# Side-chain replacements in a minibinder against a SnoaL-like protein

The target is a SnoaL-like domain-containing protein from the fungal order Agaricales, possibly represented here by a single domain. The site is mostly loops, with a small contribution from strands, and the binder is a helical protein of 87 residues.

Target sequence: MSTFTLTEAHVRSLLEPGVEKPGEVCYKTFLPDAPLMQAIDPKLRWVITDAEGECIPGVKAEGVFTLEEWETKVRNPLGACLVAGSLGLRTDKVYISGNVAIVETAGSATQKNGKPYNNKYAWFLTFSPEGKIVEIHEYLNTALLERVYAENRS

Starting binder: SLNEAFVRIVRGNQEDIKKYTSDEIVSIFEFFERVRKQNINKEALEEFYKFLEALLKKYENGEFKVKLSEETIEKAKKLKEIVKKLL

None of these binders has been made or assayed; structures and binding effects alike are computed. Each step alters the baseline, the best binder so far, and only an improvement is carried forward.

## 1. Position 39

Glycine goes in place of Asn39, a loop residue with no steady target contact. Predicted binding is about the same, and the baseline stands. Gly39 makes no contact either. Binder Asp16 and Lys19 lose some packing, apparently at little cost.

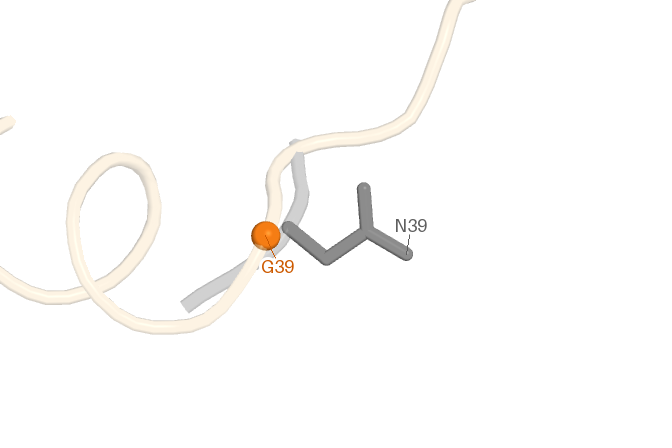
Glycine in place of Asn39, with no target residue near enough to draw; close-ups show old side chains in gray, new ones in orange and target residues in blue. The close-ups each come from a single predicted structure, whose polar contacts are dashed; a bond that most other predictions lack is treated as absent in the text.

## 2. Position 16

Asparagine goes in place of Asp16, which from helix 1 forms a salt bridge with target Lys28 and rests against target Leu31. Modelled engagement wanes, and the baseline is kept. The variant cannot be placed reliably. Since asparagine preserves the size but removes the charge, the salt bridge probably matters.

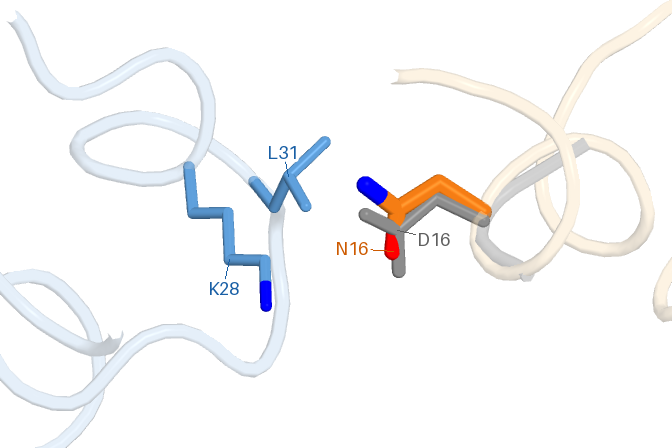
Asparagine in place of Asp16, beside target Lys28 and Leu31.

## 3. Positions 27, 31 and 34

Helix 2 receives valine in place of Ser27, lysine in place of Phe31 and tyrosine in place of Arg34. On the target, the serine hydrogen-bonds to the Ala84 backbone, the phenylalanine covers Val83 and Thr110, and the arginine bonds to the backbone of Lys112 and Asn113. The model suggests greatly impaired recognition, so the set is dropped. No dependable pose emerges. A lost hydroxyl or a charge on a largely nonpolar patch could be responsible, but neither is isolated.

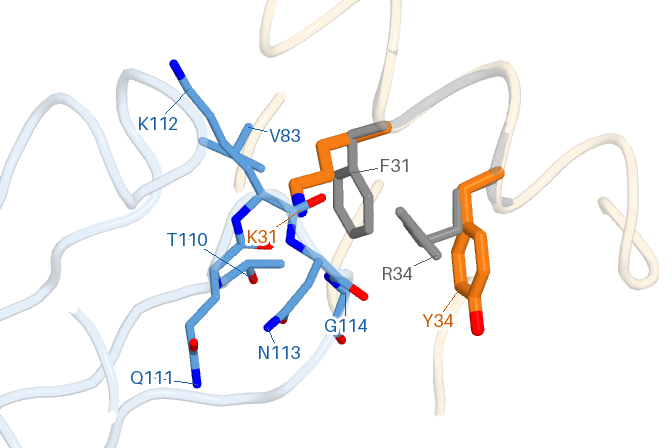
Tyrosine in place of Arg34 and lysine in place of Phe31, overlaid on the baseline pose near target Val83, Thr110 and Asn113.

## 4. Position 13

Glutamate goes in place of Asn13, which grazes target Gly85 from helix 1. The predicted interface is far poorer, and the baseline stays. The binder's placement becomes uncertain. A longer, charged side chain may fit badly so close to the target's backbone.

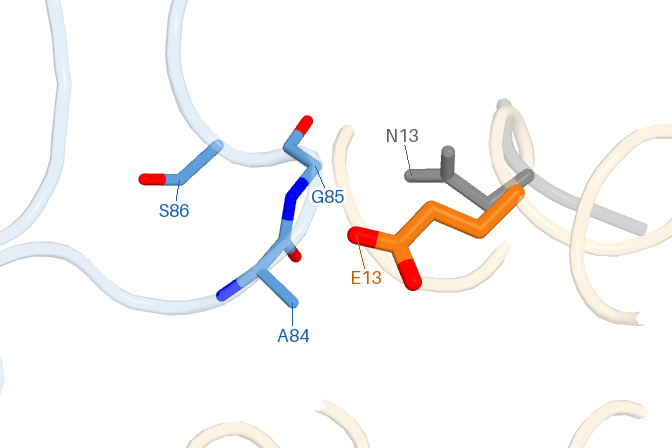
Glutamate in place of Asn13, near target Ala84, Gly85 and Ser86.

## 5. Position 24

Valine goes in place of Glu24, which lies against target Ala84 early in helix 2. Predicted affinity falls sharply, and valine is discarded. With no reliable pose, contacts offer little explanation. Glutamate may help by stabilizing the start of the helix, where negative charge is generally favorable.

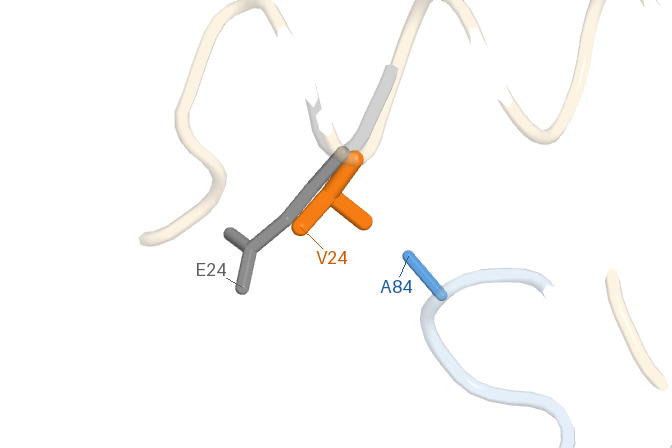
Valine in place of Glu24, overlaid on the baseline pose beside target Ala84.

## 6. Positions 24, 28 and 34

This step puts alanine in place of Glu24, valine in place of Ile28 and histidine in place of Arg34. The first two originals touch target Ala84, and the arginine reaches target Lys112 and Asn113. The variant is expected to bind far worse and is set aside. Its position on the target is unresolved. Shortening all three side chains may leave helix 2 poorly supported, although losing Glu24 could suffice.

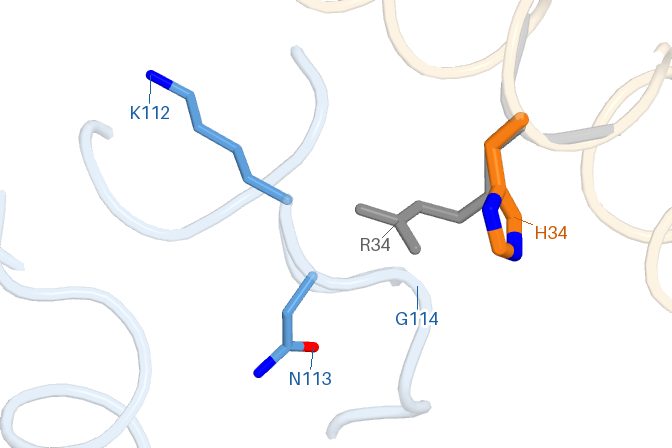
Histidine in place of Arg34, overlaid on the baseline pose near target Lys112, Asn113 and Gly114.

## 7. Positions 20, 21 and 61

Phenylalanine goes in place of Tyr20, asparagine in place of Thr21 and lysine in place of Asn61. Only the tyrosine, in a loop, steadily touches the target, at Ala84. Predicted binding is stronger, and all three enter the baseline. Phe20 covers both Ala84 and Gly85 of the target, binder Asn13 now packs against that glycine, and the other two new residues make no steady contact. A ring without a hydroxyl may settle more closely on this loop, though its contribution is not separated.

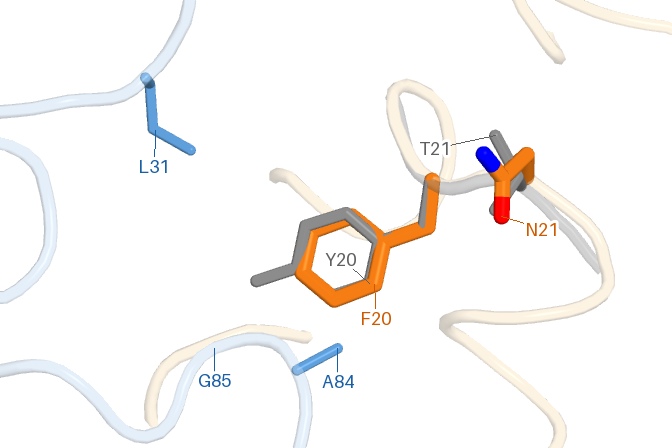
Phenylalanine in place of Tyr20 and asparagine in place of Thr21, with target Leu31, Ala84 and Gly85.

## 8. Position 12

Valine goes in place of Gly12, a helix 1 residue without steady target contact. Modelled engagement intensifies greatly, and valine joins the baseline. Val12 lies against target Tyr27. It probably fills a gap beside the aromatic ring with nonpolar surface, and replacing glycine may also stiffen the helix.

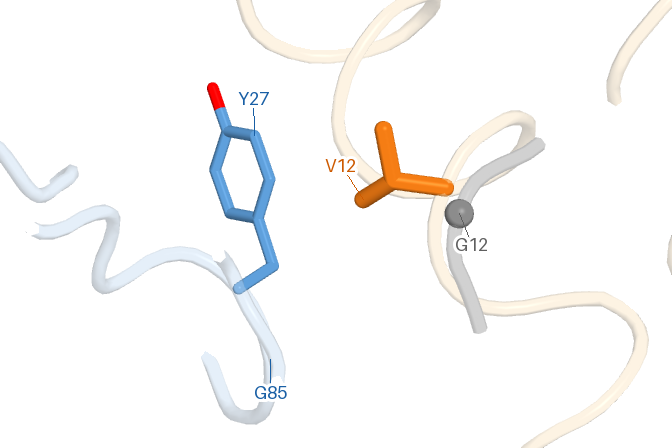
Valine in place of Gly12, with target Tyr27 and Gly85.

## 9. Position 50

Leucine goes in place of Lys50, on helix 3 and out of contact with the target. According to the model, recognition is probably unchanged, so lysine stays. Leu50 is likewise clear of the interface, which would explain the indifference.

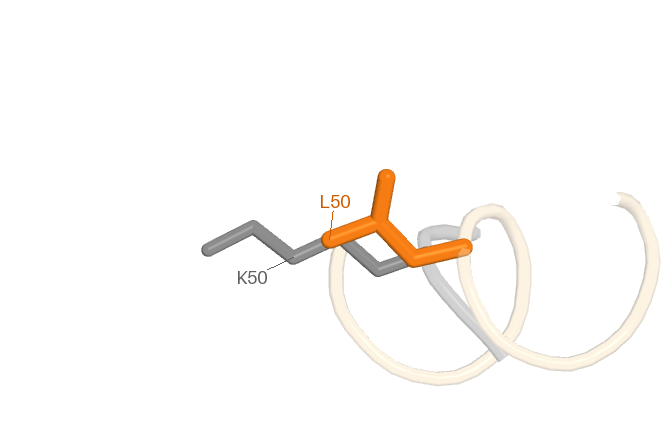
Leucine in place of Lys50, with no target residue near enough to draw.

## 10. Positions 6, 34 and 39

The replacements are leucine in place of Phe6, leucine in place of Arg34 and glycine in place of Asn39. Only the arginine has steady contacts, bonding to the backbone of target Lys112 and resting on target Asn113. The predicted interface improves, and this variant becomes the baseline. Leu34 merely brushes target Lys112, Asn113 and Gly114, while Leu6 and Gly39 make no steady contact. The arginine's hydrogen bond thus seems dispensable, but the contacts do not explain the gain.

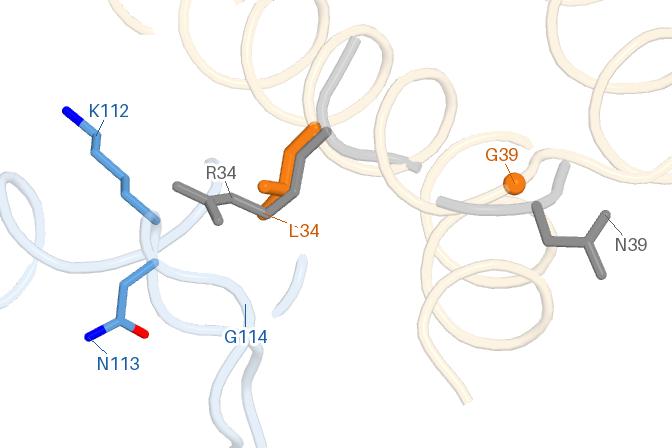
Leucine in place of Arg34 and glycine in place of Asn39, with target Lys112, Asn113 and Gly114.

## 11. Position 34

Serine goes in place of Leu34, which lightly touches the target from Lys112 to Gly114. The model suggests lower affinity, and leucine is retained. Ser34 has no steady contact. Leucine and arginine both offer more reach and favor helices more than serine does, and either property may count.

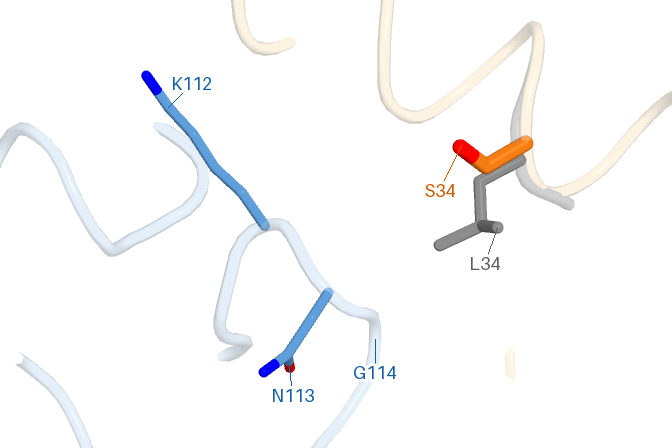
Serine in place of Leu34, near target Lys112, Asn113 and Gly114.

## 12. Positions 19, 24 and 31

Arginine goes in place of Lys19, tryptophan in place of Glu24 and tyrosine in place of Phe31. The lysine forms a salt bridge with target Asp33, the glutamate touches target Ala84, and the phenylalanine covers target Val83 and Thr110. Binding is predicted to be far worse, and the baseline holds. These contacts all survive, and Arg19 adds target Leu31, but binder Arg8 loses its hydrogen bond to target Tyr27. The bulkier side chains may shift the binder, though no single cause is established.

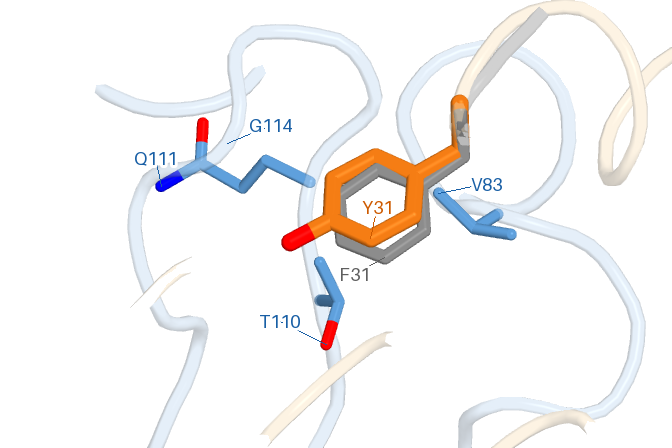
Tyrosine in place of Phe31, with target Val83 and Thr110.

## 13. Positions 2, 12 and 28

This step puts tyrosine in place of Leu2, serine in place of Val12 and valine in place of Ile28. On the target, the originals respectively touch Gly114, pack against Tyr27 and skim Val83 and Ala84. Predicted binding is much weaker, and none is adopted. The new residues keep the same partners, but binder Arg8 again loses its hydrogen bond. Small, polar serine may cover the target's ring poorly, consistent with step 8, although the other replacements could contribute.

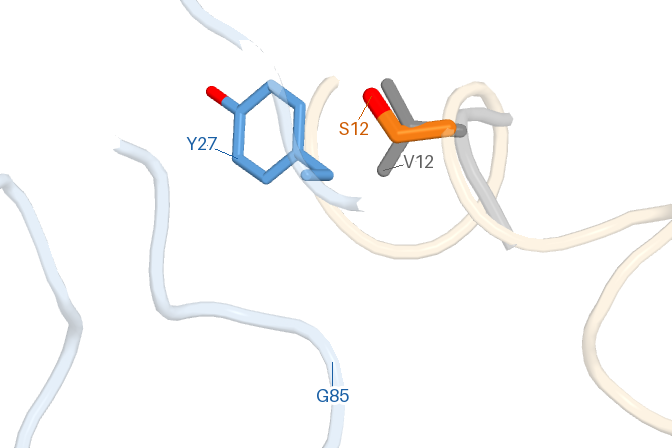
Serine in place of Val12, with target Tyr27 and Gly85.

## 14. Positions 9, 19 and 20

Valine goes in place of Ile9, glutamine in place of Lys19 and methionine in place of Phe20. On the target, the isoleucine meets Val83 and Ser86, the lysine pairs with Asp33, and the ring covers Ala84 and Gly85. Modelled engagement wanes steeply, leaving the baseline unchanged. Val9 keeps its partners, but Gln19 loses the salt bridge and Met20 only grazes target Ala84. Binder Asn13 moves its backbone hydrogen bond from target Gly85 to Ala84, and binder Asp16 leaves target Leu31. These losses together seem to outweigh a new salt bridge from binder Glu15 to target Lys28.

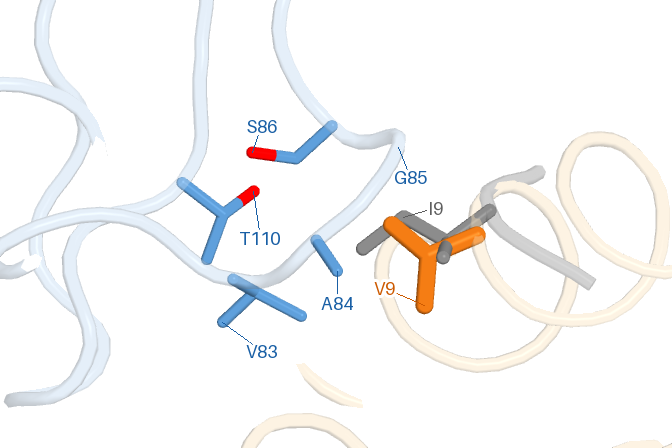
Valine in place of Ile9, with target Val83 and Ser86.

## 15. Positions 24, 27 and 31

Phenylalanine goes in place of Glu24, alanine in place of Ser27 and tryptophan in place of Phe31. The glutamate packs against target Ala84, the serine bonds to its backbone, and the ring lies on target Val83 and Thr110. The model indicates severely impaired recognition, so the baseline remains. No trustworthy pose is found. Crowding by the larger rings, or loss of the hydroxyl or the acid, could each be the cause.

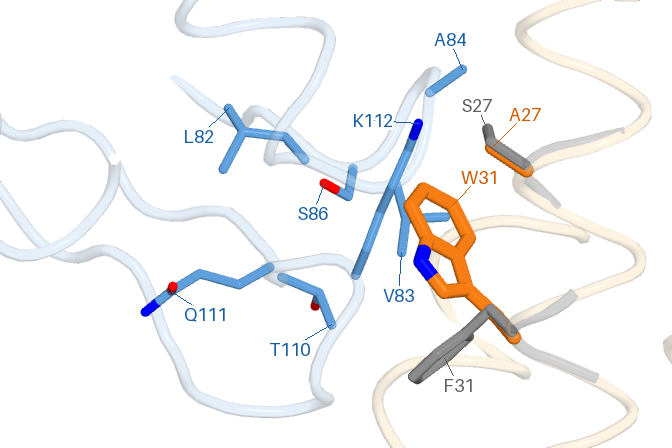
Tryptophan in place of Phe31 and alanine in place of Ser27, overlaid on the baseline pose near target Val83, Ala84 and Thr110.

## 16. Positions 8, 27 and 34

Histidine goes in place of Arg8, valine in place of Ser27 and asparagine in place of Leu34. The arginine packs against and hydrogen-bonds to target Tyr27, the serine bonds to the backbone of target Ala84, and the leucine brushes the target around Asn113. The predicted interface is far poorer, and the set is dropped. The pose is again uncertain. Two hydrogen bonds are put at risk together, so their separate importance is unknown.

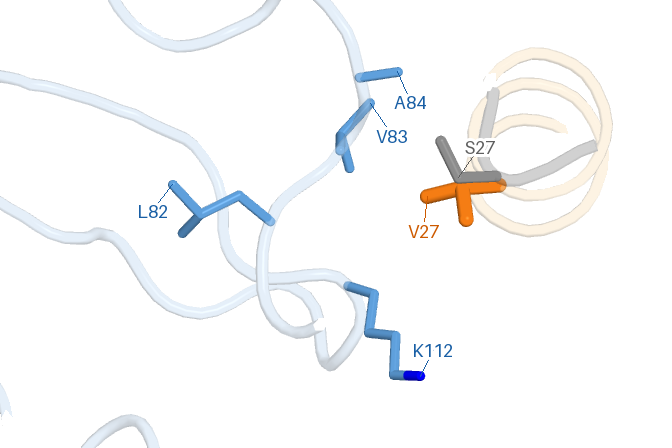
Valine in place of Ser27, near target Val83 and Ala84.

## The resulting design and what the target favors

The best design is the baseline from step 10. It carries Leu6, Val12, Phe20, Asn21, Leu34, Gly39 and Lys61, and is predicted to bind far better than the starting binder, with a confidently modelled interface.

Final binder: SLNEALVRIVRVNQEDIKKFNSDEIVSIFEFFELVRKQGINKEALEEFYKFLEALLKKYEKGEFKVKLSEETIEKAKKLKEIVKKLL

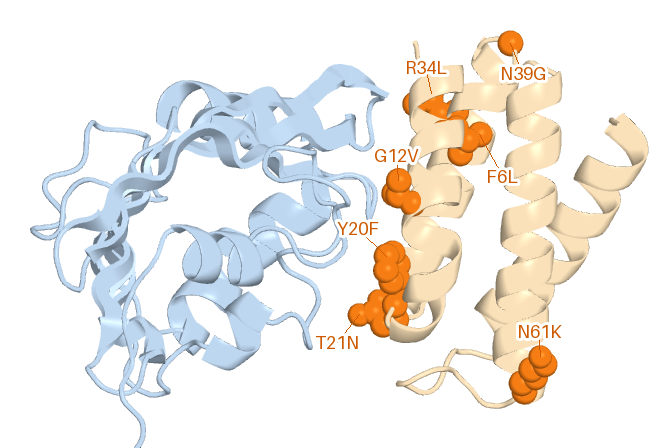
The final complex, with the target pale blue, the binder pale orange and side chains that differ from the start as orange spheres.

The predictions favor a compact nonpolar side chain at binder position 12, against target Tyr27, with binder Arg8 bonding to the same tyrosine. Single replacements also support an acid at 16 facing target Lys28, asparagine at 13 beside target Gly85, glutamate at 24 and leucine over serine at 34.

Evidence elsewhere comes from combined replacements and is less certain. It favors a positive charge at 19 for target Asp33, and isoleucine at 9 and phenylalanine at 20 and 31 around the target loop from Val83 to Ser86. Serine at 27 supplies a hydrogen bond to that loop's backbone.

The predictions argue against neutralizing the salt bridges, placing an acid at 13, or introducing bulkier rings at 24 and 31. Isolated changes away from the interface, at 39 and 50, offer no predicted benefit.